The target was a transcriptional regulator. Its binding site combined an exposed stretch of loop and strand with neighbouring helices rich in arginine.

Target sequence: MTSPAPLPSRLIGVTDRIPPSLSLLRGPSQGAVRLPLRLAWSGLTEFDVADARQRLTLYRTLMDCGQLDDIVRYVNAALFRRDWPRIRRLTARRVVAVWERRLPELTA

Starting design, a helical minibinder of 90 residues: SEEDFDRILEEIAKKARGEKDVEEAKFLILDKLIEFDSEKLSESLRKHIRRVAREMKRNYSKAISEMELEDAISFISDYLRLSVKAFLRQ

Modelled complex:
Amino acid sequence: MTSPAPLPSRLIGVTDRIPPSLSLLRGPSQGAVRLPLRLAWSGLTEFDVADARQRLTLYRTLMDCGQLDDIVRYVNAALFRRDWPRIRRLTARRVVAVWERRLPELTA
Amino acid sequence: SEEDFDRILEEIAKKARGEKDVEEAKFLILDKLIEFDSEKLSESLRKHIRRVAREMKRNYSKAISEMELEDAISFISDYLRLSVKAFLRQ
């Protein structure tokens, strides 16, 4: 039983933006990532993937604002899996549930 | 300067930690920065900070409401520091 609550705009299409497997992720494990301007609303266009703080901001931005192709291009599978315990603390519970259902290896 | 913003940010973070209403506390930094003003910072930087604070509230409101207080403060602060640093490097 769940209450019929309005779906937040952030949740609309969330499943479509989540890759069906971490193995599809092609993002770098080191060096700089440069986001397209449509995702760089904060003025942050370049992220040092080796820096955990910058990487956290990058991955949270991609989860909230990125399309599937953006996530595939910019997220590294090993780093995302390693970061997931911290990322999930910073992510709305309904979004976490959708990601973990889609990608059970995040909780393995 | 970056250091001036860091001090302002830490002062607001201290107020958030002292706020009795935990839910208000999670948003205190953003709410103060949406109306941000400071004689120590350029007008262009002040406008940037206000815009980023508004966008963060739009983009992360649900997530912030579900974070623990210290996670919310840390997440918001780190994001704003990085954004200000990037702005000043341009």

Binder helix 3 ran from target W41 and S42 to T91 and R93, while helix 4 lay against target L44, R53, T57, R60 and L90. All structures and binding outcomes here were computed, with no affinity measurements behind them. Each mutant carried replacements in the binder and was compared with the running best, initially the starting design.

## Mutant 1

The replacement was E to Q at position 66, in helix 3, where glutamate had packed against target R93, hydrogen-bonded to its backbone and formed a salt bridge with it. Predicted affinity was far lower. Glutamine kept everything but the salt bridge, suggesting that the charge mattered in this design.

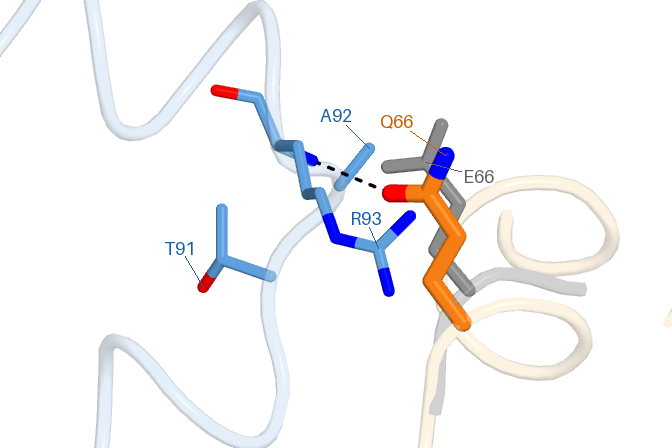
E to Q at position 66 near target T91, A92 and R93, with the old side chain gray, the new orange and target residues blue. These views use one predicted model apiece and draw its polar contacts as dashes; a bond that most other predictions lack is treated as absent in the text.

## Mutant 2

M to Q at loop position 67 was paired with F to I at position 75, in helix 4. Both old residues had touched target L90, and F75 also R60. The predicted loss was large. No reliable bound arrangement emerged, perhaps because hydrophobic cover over L90 had shrunk, though neither replacement could be blamed alone.

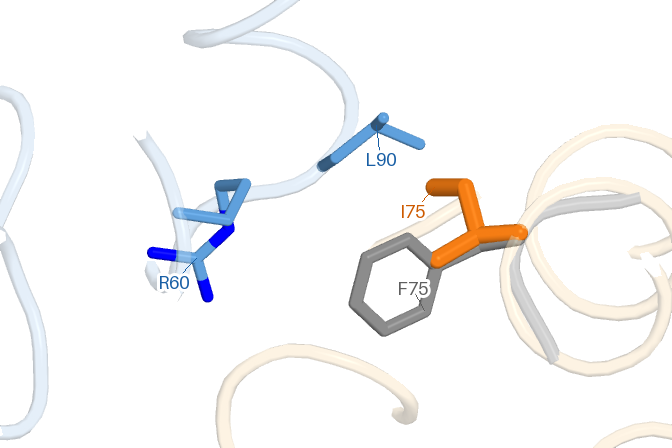
F to I at position 75, overlaid on the earlier pose, with target R60 and L90.

## Mutant 3

K to E at position 62 reversed the charge of a helix 3 residue that had only grazed target A92. The predicted effect was positive, and this became the running best. Glutamate rested against A92 and formed a salt bridge with target R94, an attraction that probably explained the gain.

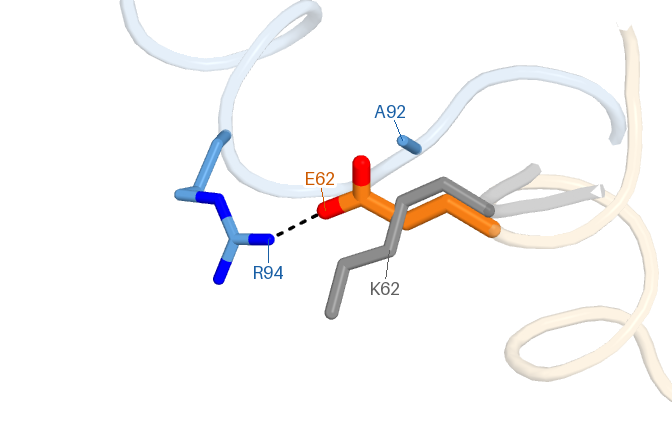
K to E at position 62, with target A92 and R94.

## Mutant 4

F to D at position 75 exchanged the ring lying against target R60 and L90 for a short acid. Predicted affinity was lower. Aspartate paired with R60 and still touched L90, but binder E66 lost its salt bridge to target R93, and binder D71 its packing against L90. The new ion pair apparently could not substitute for aromatic bulk.

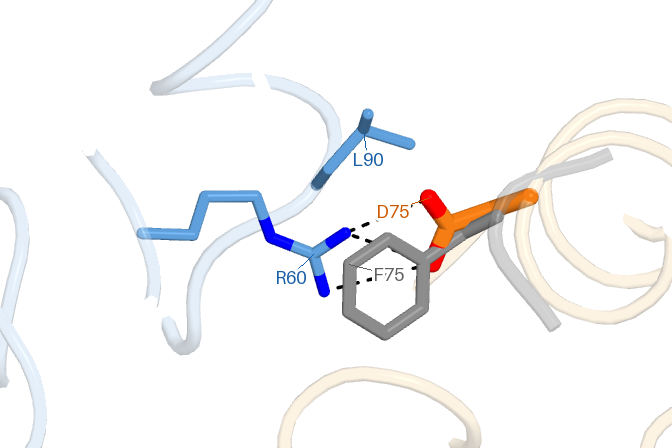
F to D at position 75, with target R60 and L90.

## Mutant 5

E to W at position 62 came with S to Y at position 74, in helix 4. The glutamate had engaged target A92 and R94, while the serine had scarcely reached target R53 and R86. The pair was predicted to diminish binding greatly. W62 met target P8 instead, and Y74 met target L90. The salt bridges to R93 and R94 vanished, as did packing by binder A63 against T91 and binder F75 against R60, suggesting that the added bulk disturbed the fit.

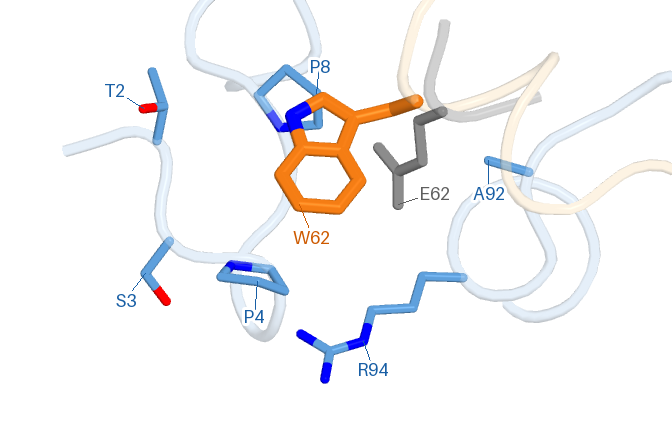
E to W at position 62, with target P8, A92 and R94.

## Mutant 6

This mutant combined E to R at position 62, the partner of target R94, with L to N at position 82, where helix 4 had packed against target L44, Q54 and T57. The predicted effect was strongly negative. The binder could not be placed with confidence, and either charge repulsion or lost hydrophobic packing may have contributed.

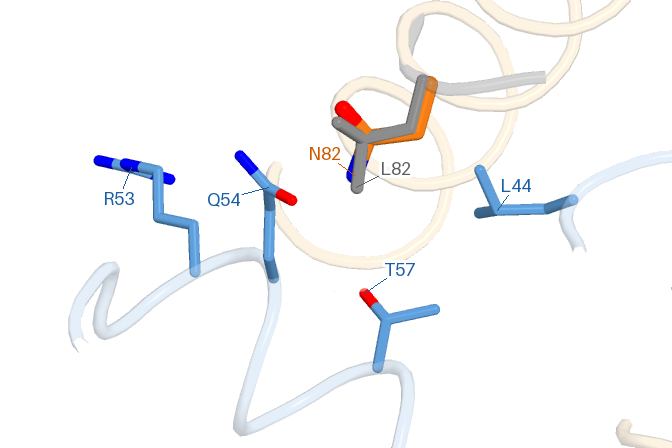
L to N at position 82, overlaid on the earlier pose, with target L44, R53, Q54 and T57.

## Mutant 7

E to K at position 62, again opposite target R94, accompanied Y to V at position 79, whose helix 4 ring had contacted target W41, S42 and T57. Predicted affinity was about the same, and the running best stood. K62 merely brushed target A92, and V79 hardly reached the tyrosine's partners. The contacts did not explain this tolerance, given the earlier preference for E62.

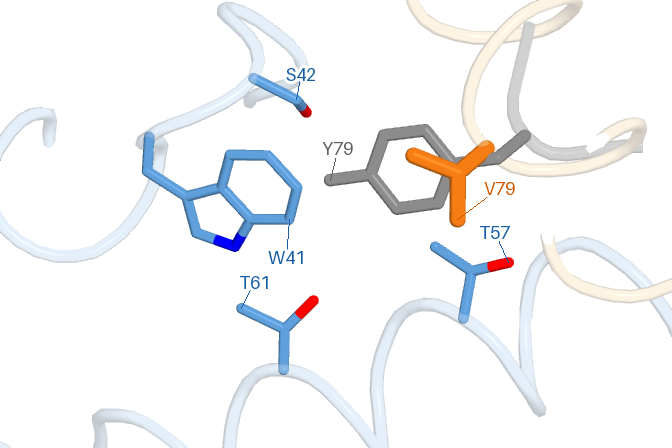
Y to V at position 79, with target W41, S42, T57 and T61.

## Mutant 8

S to R at position 83 altered a helix 4 residue that had hydrogen-bonded to the backbone of target S42. A large predicted loss followed. No dependable complex was obtained, possibly because arginine was too long to sit so near the target loop.

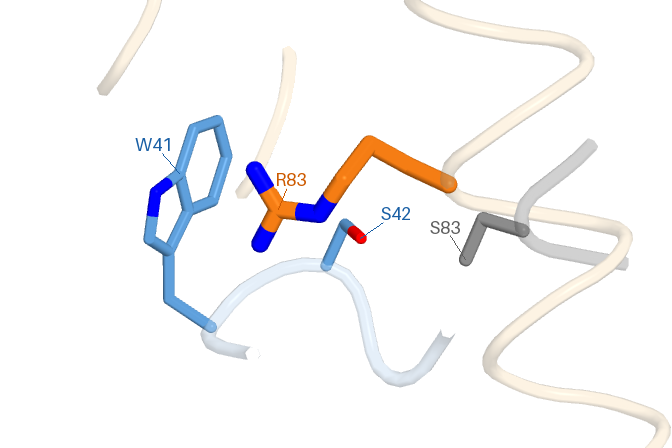
S to R at position 83, with target W41 and S42.

## Mutant 9

L to G at position 82 removed the side chain nestled against target L44, Q54 and T57. Predicted affinity was much lower, and the binder's placement became uncertain. Glycine probably left a gap at the interface and may also have loosened helix 4.

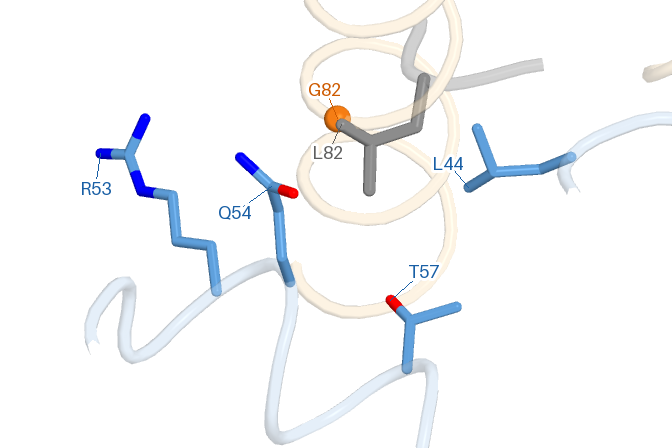
L to G at position 82, with target L44, R53, Q54 and T57.

## Mutant 10

The replacement was R to M at position 51, in helix 3, where arginine had hydrogen-bonded to the backbone of target W41. The predicted effect was neutral, and arginine was retained. Methionine only skimmed W41, so the hydrogen bond seemed dispensable.

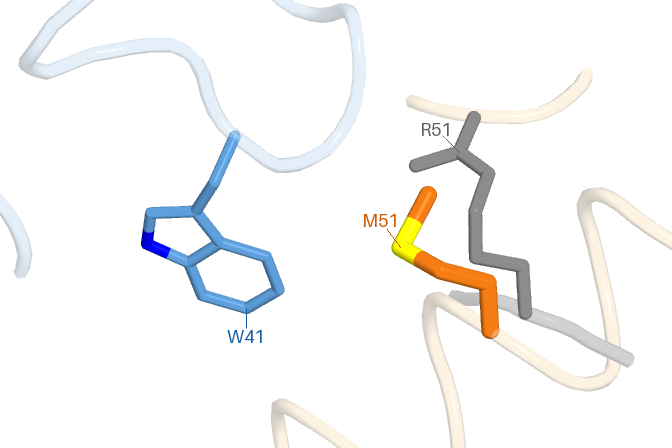
R to M at position 51, with target W41.

## Mutant 11

R to Y at position 51 and M to V at position 67 changed the residues contacting the target's W41 backbone and L90, respectively. Together they were predicted to diminish binding sharply. Y51 made little contact with W41, V67 still touched L90, and binder E66 gained packing against target A92. These contacts left the loss unexplained. The tolerance of M51 pointed toward position 67, but tyrosine could have carried its own cost.

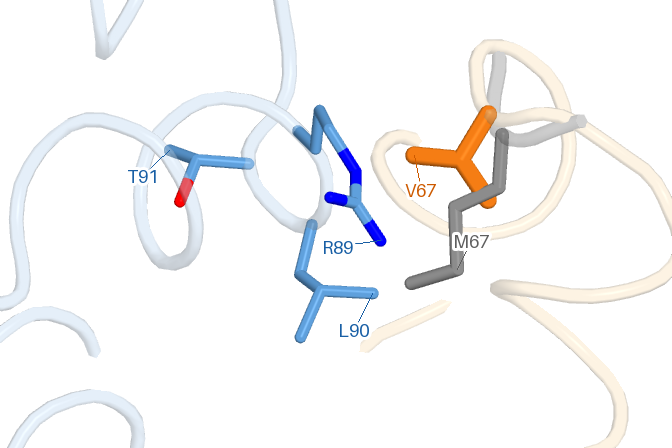
M to V at position 67, with target R89, L90 and T91.

## Mutant 12

A to Q at position 86 lengthened a helix 4 side chain that had rested on target L44. The result was a predicted gain and a new running best. Glutamine kept that contact, reached target E46 and hydrogen-bonded to the backbone of T45 and E46. Binder Y79 also gained packing against target L44, and binder L82 against F47. The amide probably helped by engaging backbone groups beyond alanine's reach.

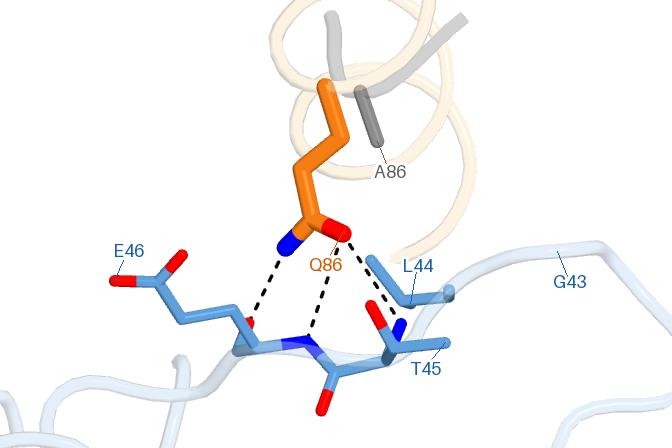
A to Q at position 86, with target G43, L44, T45 and E46.

## Mutant 13

E to Q at position 66 recurred in the new running best, where glutamate had packed against target R93 and bonded to its backbone. Predicted affinity was essentially unchanged, and E66 stayed. Glutamine preserved both contacts and added target A92. Unlike the start, this background had no salt bridge at position 66 to lose, which may explain the difference.

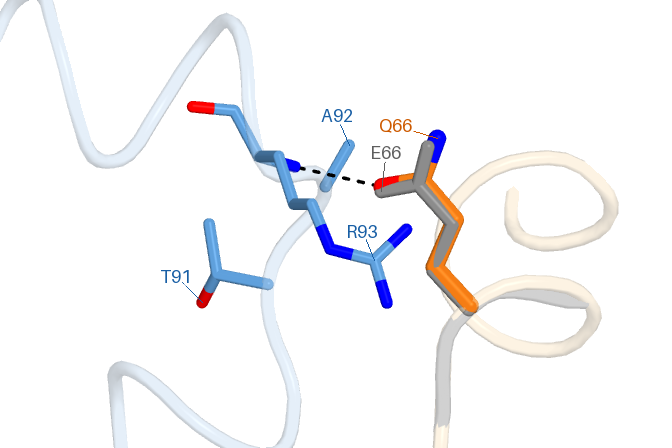
E to Q at position 66, with target T91, A92 and R93.

## Mutant 14

N to R at position 59, in helix 3, was combined with Y to H at position 79. The asparagine had touched target W41, while the tyrosine had contacted target W41, S42, L44 and T57 and hydrogen-bonded to S42. Predicted affinity was higher, and both replacements were carried forward. R59 kept the W41 contact and formed a salt bridge with target D64, while H79 preserved the tyrosine's interactions. Binder Y60, A63 and S83 gained contacts with target D64, A92 and S42, respectively. The salt bridge was a plausible contributor, but neither replacement was tested alone.

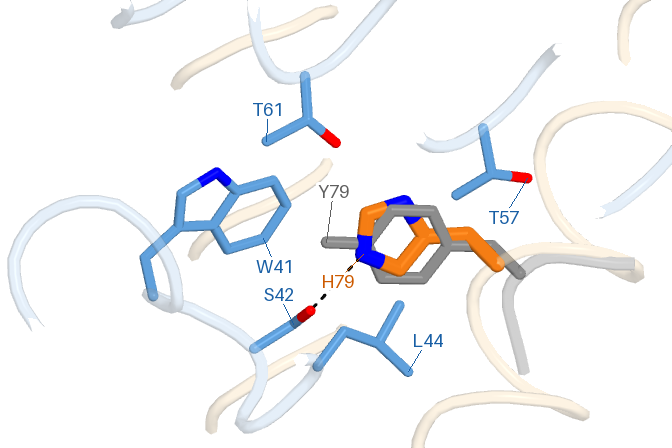
Y to H at position 79, with target W41, S42, L44, T57 and T61.

## Mutant 15

A to L at position 63 and E to G at position 66 both fell in helix 3. The alanine had lain against target T91 and A92, and the glutamate had again formed its salt bridge with target R93. The predicted effect was markedly negative. L63 kept the alanine's partners, but G66 made no lasting contact and binder E62 lost hold of target A92 and R94. Crowding by leucine, removal of the glutamate, or both may have unsettled this patch.

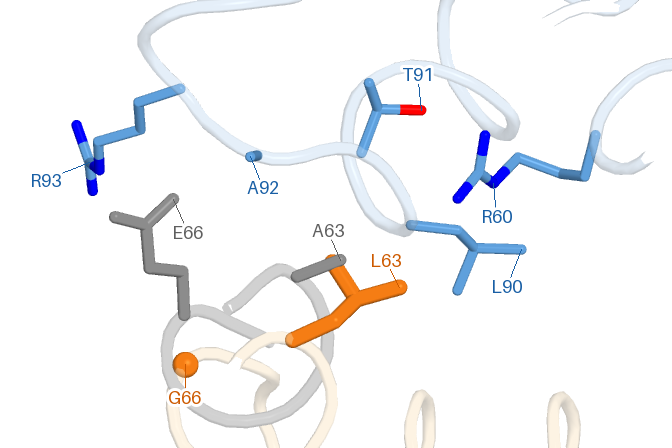
A to L at position 63 and E to G at position 66, with target R60 and L90 through R93.

## Mutant 16

Q to M at position 86 replaced the residue that had touched target L44 and bonded to the T45 and E46 backbone. Predicted affinity held roughly level, and Q86 remained. Methionine packed against L44 and E46, while binder H79 lost contact with L44. Nonpolar packing perhaps offset the missing hydrogen bonds.

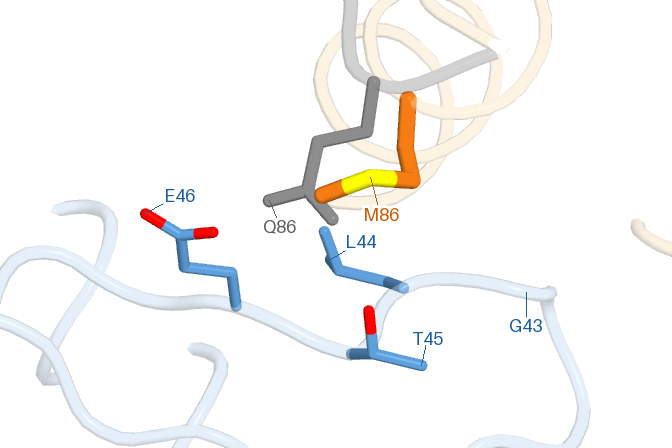
Q to M at position 86, with target G43, L44, T45 and E46.

## Mutant 17

R to K at position 54 changed a helix 3 residue with no persistent target contact. There was no appreciable predicted change, and the running best stood. Lysine likewise made no lasting contact and kept the charge, which probably explained the tolerance.

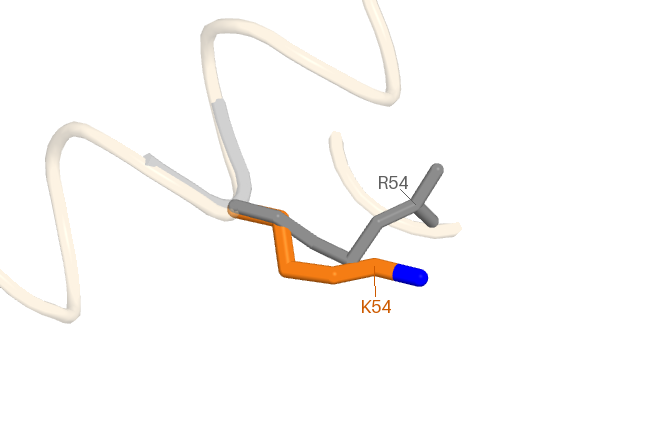
R to K at position 54, with no target residue near enough to draw.

## Overall best design

Mutant 14 was the overall best, with far higher predicted affinity than the start. It carried N to R at position 59, K to E at position 62, Y to H at position 79 and A to Q at position 86, and its interface was modelled with confidence.

Final sequence: SEEDFDRILEEIAKKARGEKDVEEAKFLILDKLIEFDSEKLSESLRKHIRRVAREMKRRYSEAISEMELEDAISFISDHLRLSVKQFLRQ

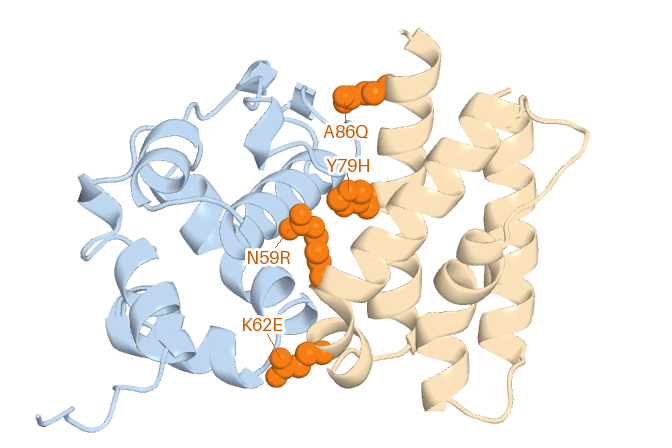
The final complex, with the target pale blue, the binder pale orange and side chains differing from the start as orange spheres.

The predictions favored a binder with substantial hydrophobic side chains at two patches: L82 against target L44, F47 and Q54, and F75, probably with M67, over target L90. Around these, they favored complementary charges, with binder E62 facing R94, E66 facing R93 where that salt bridge formed, and R59, tested only alongside H79, facing D64. Position 86 suited a side chain long enough to reach target E46, whether glutamine or methionine, while binder positions 51, 54 and 79 tolerated some variation. The predictions argued against stripping hydrophobic bulk from positions 75 and 82 or replacing the small S83 with arginine and, less certainly, against enlarging positions 62, 63 and 74 or placing glycine at position 66.